The target is the flagellar protein FlgN from Paracoccaceae, possibly just one domain of it: MNPKDLSRLTGLAEMMLDHRLAQLRLASEAKARSEAALAGLSRSAPTSPGDLVGASAALAGVAYERWADSRRAEINLVLARQTRHWLDVRDGALEAFGKAEALQRLREKLAR

The starting binder is a nanobody: EVQLVESGGGLVQAGGSLRLSCVASGIDVETNFLAWYRQPPGNERDWVATIFLDIELYADSVKGRFTVSRDNAKNTLYLQMNSLEPEDTATYYCWDKDNSIWGQGTLVTVSS

In silico complex, binder last:
């Protein structure tokens, strides 16, 4: 392989890596947003409105927990999909990094 | 101005440990693709470890012995090196892919 062809291939590999890293940033942000939503739901419980007492407060608590359980189920479905996507993008980024690294080492060796 | 400055190198006995630091200026260690490389005496530079987002990658030769990490408040990248072997003797460099910049290097010598 002549030096001009190697330099071109190295440049293409770096552009592919940059694209994969940008995809990985987006996938990581989306996954983190869902994780934060789930964590916020686990820590937040409504305080009873000021005048609720006894049975009314108990019913409000039950209603909240049923809503929170449904919301957790929804977030977990999204998070499962986001995690699969993140793993795919991560694997693509790792592959692109390995290729870019190998070509860069070859270019440095031949430039001696 | 963008700079990376490594420190923490020195002479250590085989089986020992060192922690290298890479203090960054003008870049963001939280978001950038950062790596450690090493250059053994008389040899080519080899990839050691990468940190990007919540992903850590290691060369097979250091896996289980070295740990890459960062401290965002200090804008510093770390390499914890345990169970050092004479083959780990090298000048260690930190690298920021996003800005295409290297540090000046810090020498690690592992005596048998």
């Amino acid at each position: 392989m002549n030096p001009k062809d190697l330099s071109r291939l190295t440049g293409l590999a770096e552009m592919m890596l940059d694209h994969r890293l940008a995809q990985l940033r987006l996938a990581s942000e989306a996954k983190a947003r869902s994780e934060a939503a789930l964590a916020g739901l686990s820590r937040s419980a409504p305080t009873s409105p000021g005048d609720l007492v006894g049975a009314s407060a108990a019913l409000a608590g039950v209603a909240y927990e049923r809503w929170a359980d449904s919301r957790r189920a929804e977030i977990n479905l999204v998070l499962a999909r986001q995690t699969r996507h993140w793993l795919d993008v991560r694997d693509g980024a790792l592959e692109a990094f390995g290729k870019a690294e190998a070509l860069q080492r070859l270019r440095e060796k031949l430039a001696r | 101005e963008v700079q990376l400055v490594e420190s923490g190198g020195g002479l250590v006995q085989a089986g020992g440990s060192l922690r290298l630091s890479c203090v960054a200026s003008g870049i963001d260690v939280e978001t950038n693709f950062l790596a450690w490389y090493r250059q053994p005496p008389g040899n080519e530079r080899d990839w050691v470890a990468t940190i990007f987002l919540d992903i850590e990658l290691y060369a097979d030769s250091v896996k289980g012995r070295f740990t890459v990490s960062r401290d965002n408040a200090k804008n510093t990248l770390y390499l914890q090196m345990n169970s050092l072997e004479p083959e780990d003797t090298a000048t260690y460099y930190c690298w920021d892919k996003d800005n295409s910049i290297w540090g000046q290097g810090t020498l690690v010598t592992v005596s048998s």

The site is a helical surface where the target's L17, L21, L24, L94 and F97 form a hydrophobic patch, bordered by acidic E14, D18 and E101 and basic R25, R90 and R105. Numbering runs sequentially along each chain rather than by an antibody scheme. Every structure and outcome here is computed, and none has been checked by experiment. Each mutant is built on, and compared with, the best design so far, called the template. Mutations are always in the binder.

We begin with T to K at position 31 in CDR1, plus F to R at position 52 and D to T at position 54 in CDR2. The backbone of T31 hydrogen-bonds to the target's R25, F52 lies against its L21, L24 and R25, and D54 grazes its W86. Predicted binding drops sharply. No reliable pose emerges, so added positive charge near the target's R25 is only a suspect.

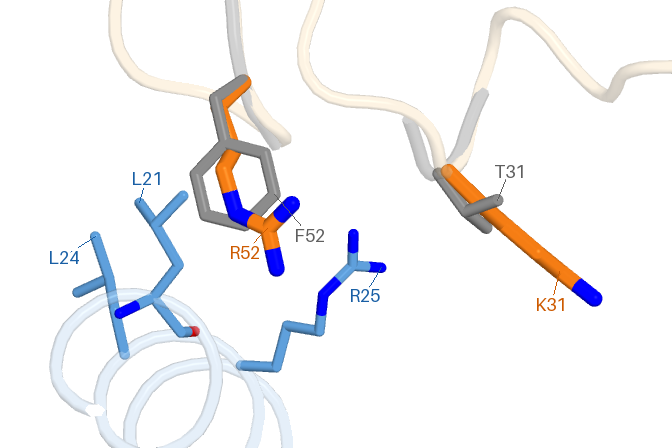
F52R and T31K laid onto the template's pose near the target's L21, L24 and R25, with old side chains gray, new ones orange and target residues blue. These views use one predicted model apiece and draw its polar contacts as dashes; some don't hold up in repeat predictions, and the text doesn't count them.

Next come F to L at position 33 in CDR1, L to Q at position 53, and K to V at position 97 in CDR3. F33 touches the target's L21 and F97, and L53 its L24 and R25. K97 forms salt bridges with its E14 and D18 while resting on L17 and L21. The prediction is a large regression, with the placement uncertain. Valine cannot pair with acids, which may be the main cost.

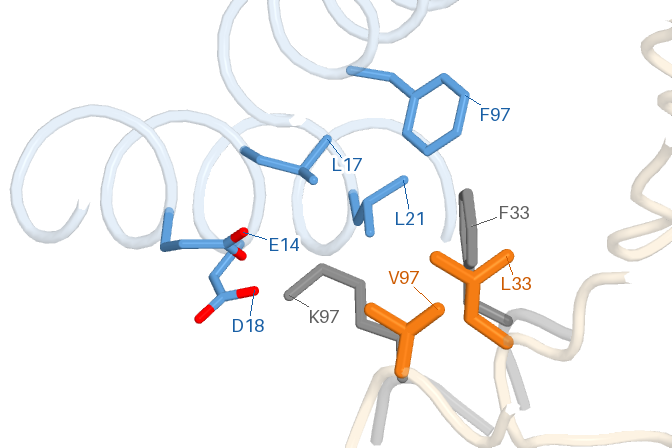
K97V and F33L laid onto the template's pose by the target's E14, D18, L21 and F97.

F to V at position 52 and L to I at position 53 alter neighbors that together cover the target's L21, L24 and R25. The pair greatly weakens predicted binding, and no dependable complex results. Both new side chains branch close to the backbone and may fit this loop poorly.

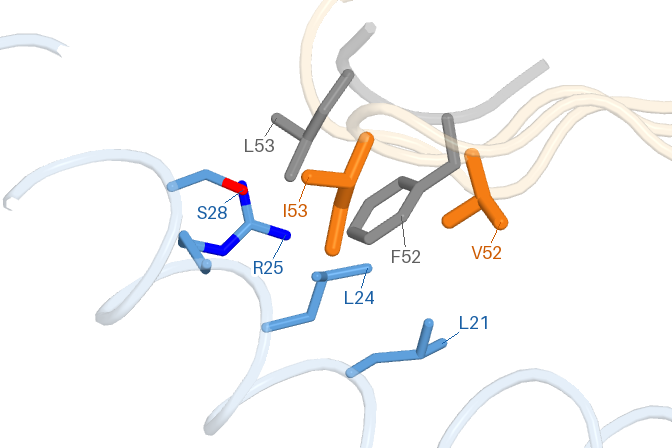
L53I and F52V near the target's L21, L24 and R25.

Another mutant combines D to G at position 54, I to E at position 55 and L to Y at position 57. D54 skims the target's W86, I55 nestles against its L24, W86 and R90, and L57 meets its L94. From what the model says, binding likely diminishes greatly. The pose is unresolved, but glutamate and a bulky ring may suit this hydrophobic stretch badly.

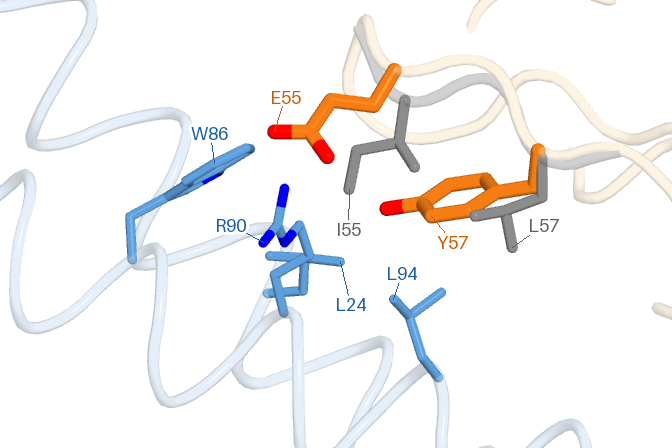
I55E and L57Y laid onto the template's pose by the target's L24, W86, R90 and L94.

F to Y at position 33 and F to W at position 52 enlarge the rings that flank the target's L21. If the binder takes on both, its engagement will likely be severely impaired. The model cannot place it with confidence, perhaps because the patch has no room for extra bulk.

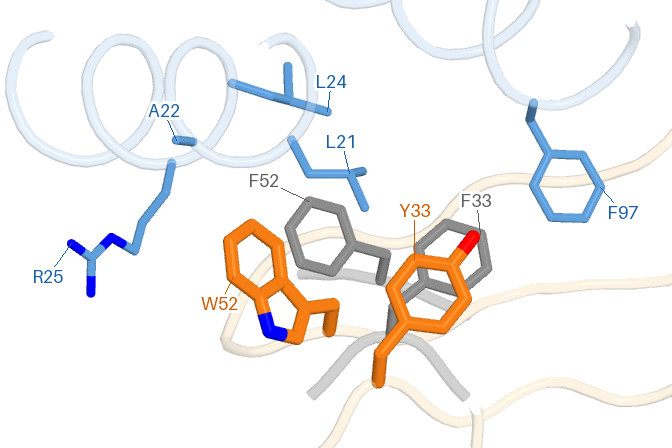
F52W and F33Y around the target's L21, L24, R25 and F97.

N to E at position 32 and F to D at position 52 replace a residue that brushes the target's R25 and the ring covering its L21, L24 and R25. Against the template, modelled binding is far weaker, with no trustworthy pose. Acids might seem to complement that arginine, but a short carboxylate is probably poor cover for leucines.

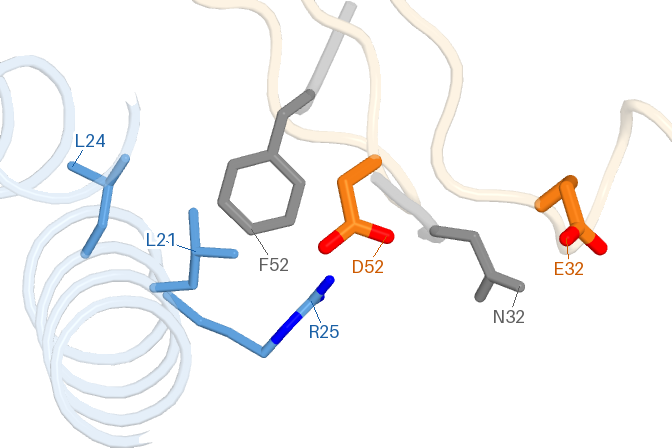
F52D and N32E near the target's L21, L24 and R25.

Now we try F to N at position 52, K to I at position 97 and D to Y at position 98. F52 sits on the target's leucines, K97 pairs with its E14 and D18, and D98 pairs with its R25. Binding falls steeply, per the model, and no clear pose remains. Giving up salt bridges and hydrophobic cover together is a plausible cause.

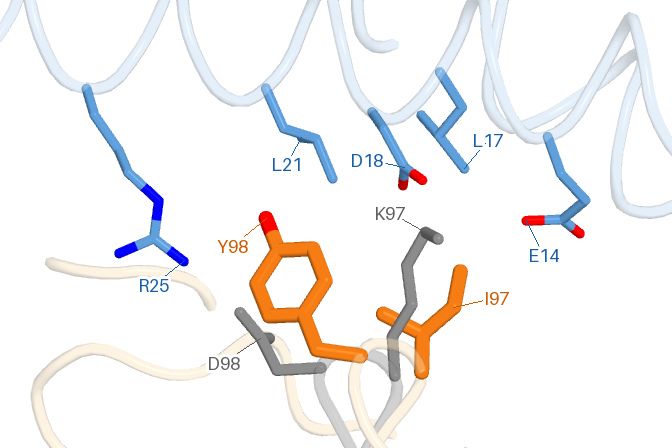
K97I and D98Y laid onto the template's pose by the target's E14, D18 and R25.

I to V at position 55 trims the side chain touching the target's L24, W86 and R90, while K to R at position 97 swaps the base facing its E14 and D18. The prediction is an improvement, and this mutant becomes the template. V55 keeps the same partners. R97 retains the salt bridges and the target's L17, though it leaves L21, and the binder's D54 now packs against and hydrogen-bonds to the target's W86. The smaller valine may let CDR2 settle closer, or arginine may span the acids better; the credit cannot be divided.

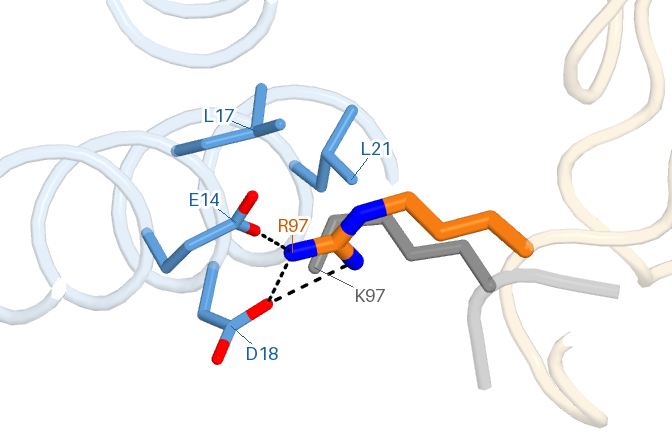
K97R beside the target's E14, L17, D18 and L21.

The next mutant carries L to R at position 53, D to T at position 54 and S to R at position 100. L53 leans on the target's R25, D54 hydrogen-bonds to its S28 and W86, and S100 in CDR3 has no regular partner. These mutations greatly weaken predicted binding and leave the pose in doubt. R53 would face a like charge, and threonine may not reproduce the acid's hydrogen bonds.

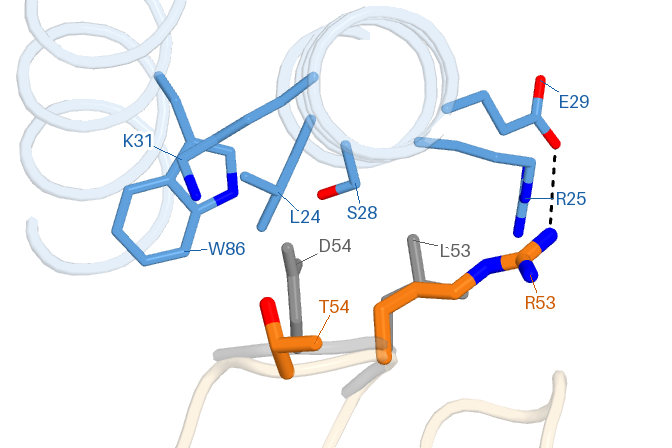
L53R and D54T near the target's R25, S28 and W86.

F to R at position 52 and L to R at position 53 put charges where F52 covers the target's L21, L24 and R25 and L53 touches that same arginine. The model suggests much diminished binding. The binder shifts: R52 pairs with the target's D18, R53 has no lasting contact, and the binder's D54 and V55 lose the target's W86. New packing on the target's L17, R25 and L94 apparently does not compensate, so a new salt bridge is no guarantee of progress.

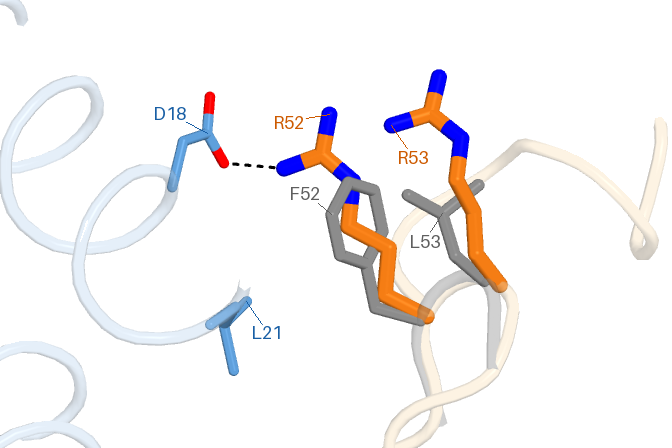
F52R and L53R, with the old binder laid onto the new pose, by the target's D18 and L21.

Consider T to M at position 50, D to G at position 54 and R to I at position 97. T50 just reaches the target's F97, D54 bonds to its S28 and W86, and R97 pairs with its E14 and D18. With these mutations, engagement will likely be badly impaired. No firm pose is found, plausibly because both CDR2 and CDR3 lose polar anchors.

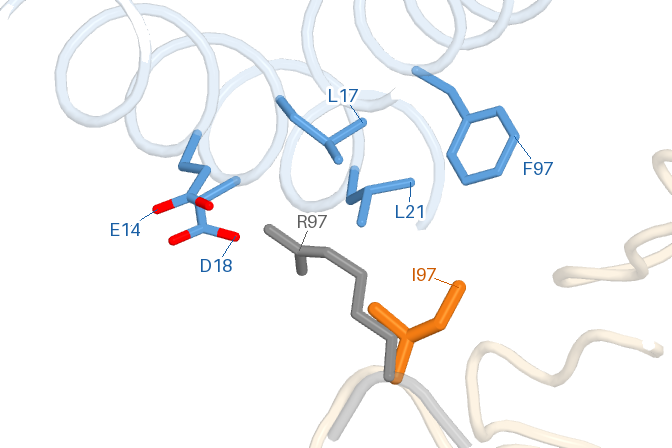
R97I near the target's E14, L17 and D18.

F to L at position 52 shrinks the cover over the target's L21, L24 and R25, and D to P at position 54 removes the partner of its S28 and W86. Relative to the template, predicted binding is far weaker and the placement unreliable. Proline lacks a hydrogen-bonding side chain and may also distort the loop.

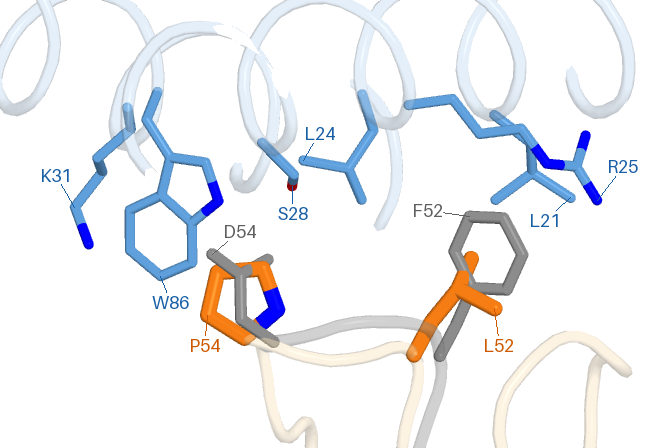
F52L and D54P laid onto the template's pose by the target's L21, R25, S28 and W86.

We then try T to V at position 31, V to L at position 55 and R to G at position 97. T31 lightly touches the target's R25, V55 contacts its L24, W86 and R90, and R97 reaches its E14, L17 and D18. Computed binding drops heavily, without a credible pose. Glycine leaves those acids unanswered, although leucine could contribute too.

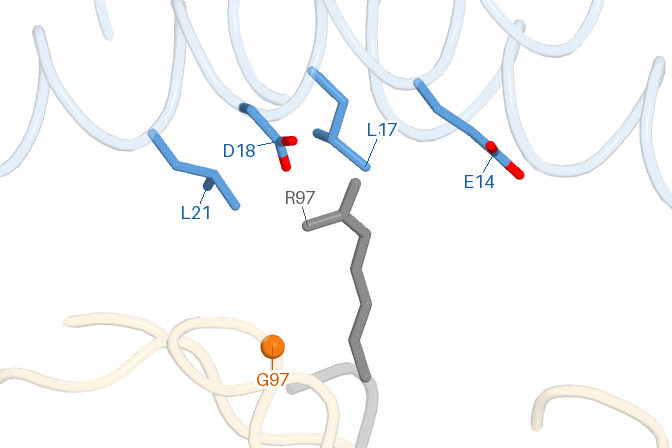
R97G near the target's E14, L17 and D18.

F to L at position 33 reduces the side chain on the target's L21 and F97, and D to E at position 54 lengthens the acid at its S28 and W86. The model scores this as an improvement, so both mutations join the template. Each residue keeps its partners, and the binder's T50 now rests on the target's F97. A smaller side chain at 33 may permit closer packing, or glutamate may reach more comfortably. Since L33 is tolerated here, its earlier setback more likely came from Q53 or V97.

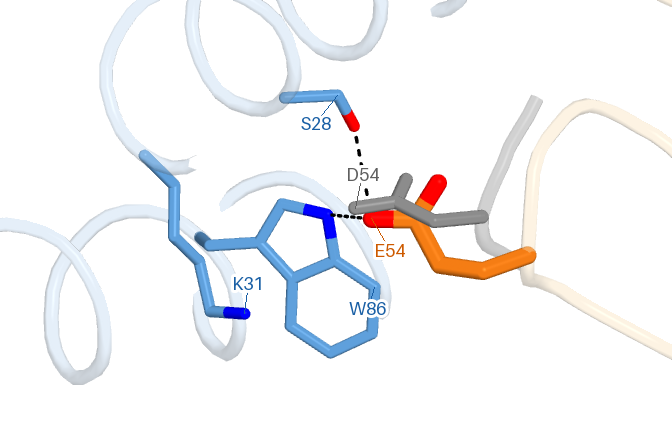
D54E beside the target's S28, K31 and W86.

On this template come L to R at position 53, E to T at position 54 and S to R at position 100. L53 touches the target's L24 and R25, E54 bonds to its S28 and W86, and S100 is free. The combination greatly weakens predicted binding, again with no settled pose. As before, trading a leucine and an acid for arginine and threonine near the target's R25 may be responsible.

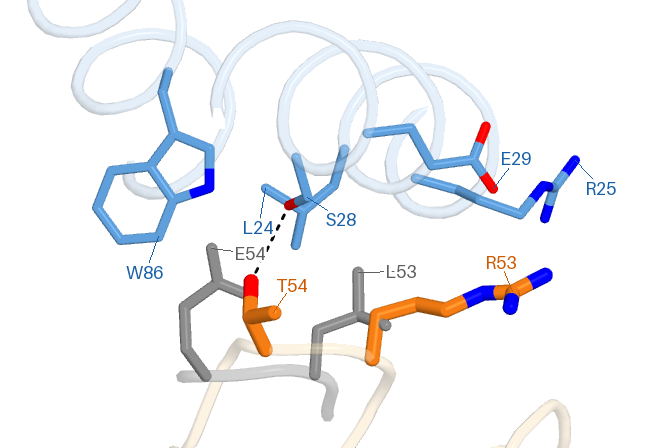
L53R and E54T near the target's L24, R25, S28 and W86.

Next are V to I at position 29, F to R at position 52 and S to R at position 100. Neither V29 nor S100 has a steady partner, while F52 covers the target's L21, L24 and R25. From what the model says, binding is likely enhanced, and all three mutations are carried forward. The pose shifts. I29 stays out of contact, R52 lies against the target's L21, and R100 forms a salt bridge with its E14 and a hydrogen bond to its Q104, despite nearby R107. The binder's L33 moves from the target's L21 and F97 to L17, and T31 loses its backbone bond. Meanwhile, the framework's Y37 bonds to the target's E101 and W47 gains its L94. Both arginines appeared in poorer mutants, so their value probably depends on their company, here including an intact L53 and E54.

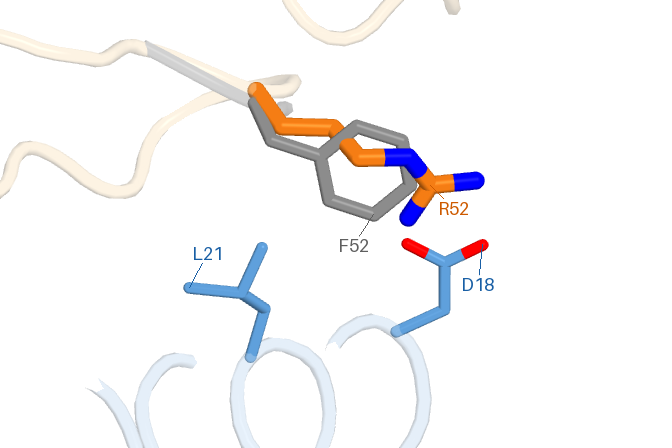
F52R, with the old binder laid onto the new pose, by the target's D18 and L21.

R to D at position 52, W to T at position 95 and R to N at position 100 replace residues touching, respectively, the target's L21, its Q104, and its E14 and Q104. If the binder takes these on, engagement will likely be greatly impaired. The pose becomes uncertain, perhaps because shorter side chains surrender both packing and the charge facing the target's E14.

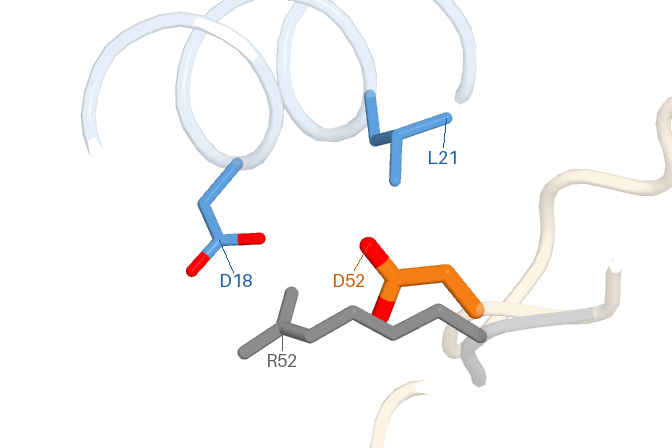
R52D laid onto the template's pose by the target's D18 and L21.

L to I at position 53 alters a residue now only grazing the target's R25, and V to L at position 55 enlarges one on its L24 and R25. Compared with the template, predicted binding is far weaker. I53 has no persistent contact, while L55 keeps its partners. The binder's Y37 loses its bond to the target's E101, L57 leaves its L21, and L33 trades its L17 for L21, although the binder's E44 gains salt bridges to its R105 and K109. These contacts do not readily explain so large a loss.

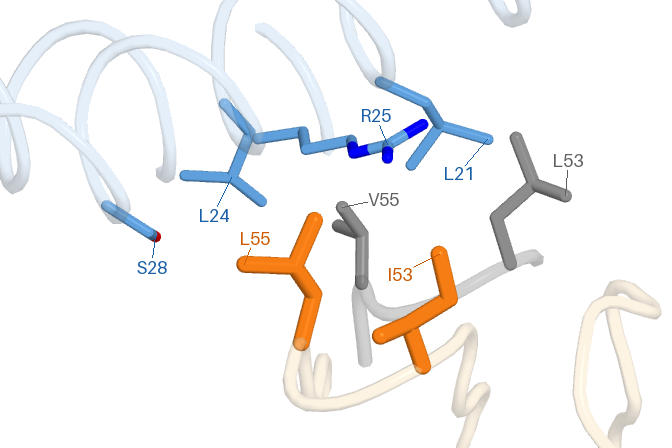
V55L and L53I near the target's L21, L24 and R25.

We try R to H at position 52 and L to D at position 57, where R52 touches the target's L21 and L57 its L21, A93 and L94. Binding plunges, per the model, and no convincing pose is found. Burying aspartate in that hydrophobic patch is a likely cost.

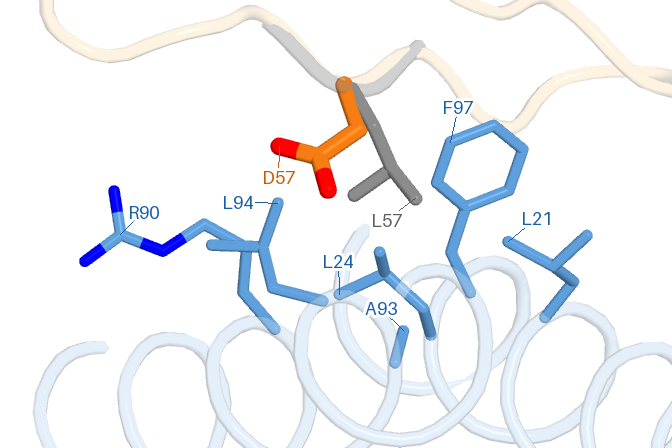
L57D laid onto the template's pose by the target's L21, A93 and L94.

The best design overall is therefore the template carrying I29, L33, R52, E54, V55, R97 and R100. It is predicted to bind far better than the start, with a confidently modelled interface: EVQLVESGGGLVQAGGSLRLSCVASGIDIETNLLAWYRQPPGNERDWVATIRLEVELYADSVKGRFTVSRDNAKNTLYLQMNSLEPEDTATYYCWDRDNRIWGQGTLVTVSS

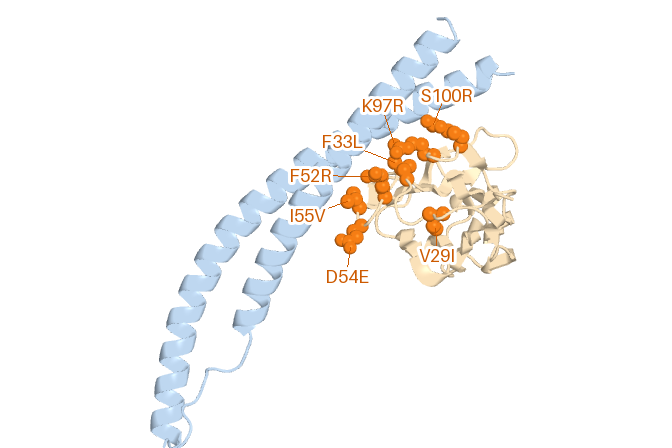
The final complex, target pale blue and binder pale orange, with side chains that differ from the start as orange spheres.

Against this target, the predictions favor hydrophobic cover at the center of the site. The binder's L33 meets the target's L17, W47 and T50 meet its F97, V55 meets its L24 and R25, and L57 meets its L21, A93 and L94. At position 52, phenylalanine or, in the shifted pose, arginine covers the target's L21. Along the acidic edge they favor long, basic side chains, with R97 paired to the target's D18 and R100 to its E14. The framework helps too, through Y37 at the target's E101 and R45 at its R105 and E108, while W95 in CDR3 rests on its Q104.

The predictions also favor keeping leucine at 53 and an acid at 54, although the final contacts explain neither, and E54 ends up near the target's like-charged E29. They disfavor an uncharged residue at 97, acids at 52, 55 or 57, and larger rings at 33 and 52. Because every mutant combines mutations, these preferences are inferences about combinations rather than verdicts on single residues.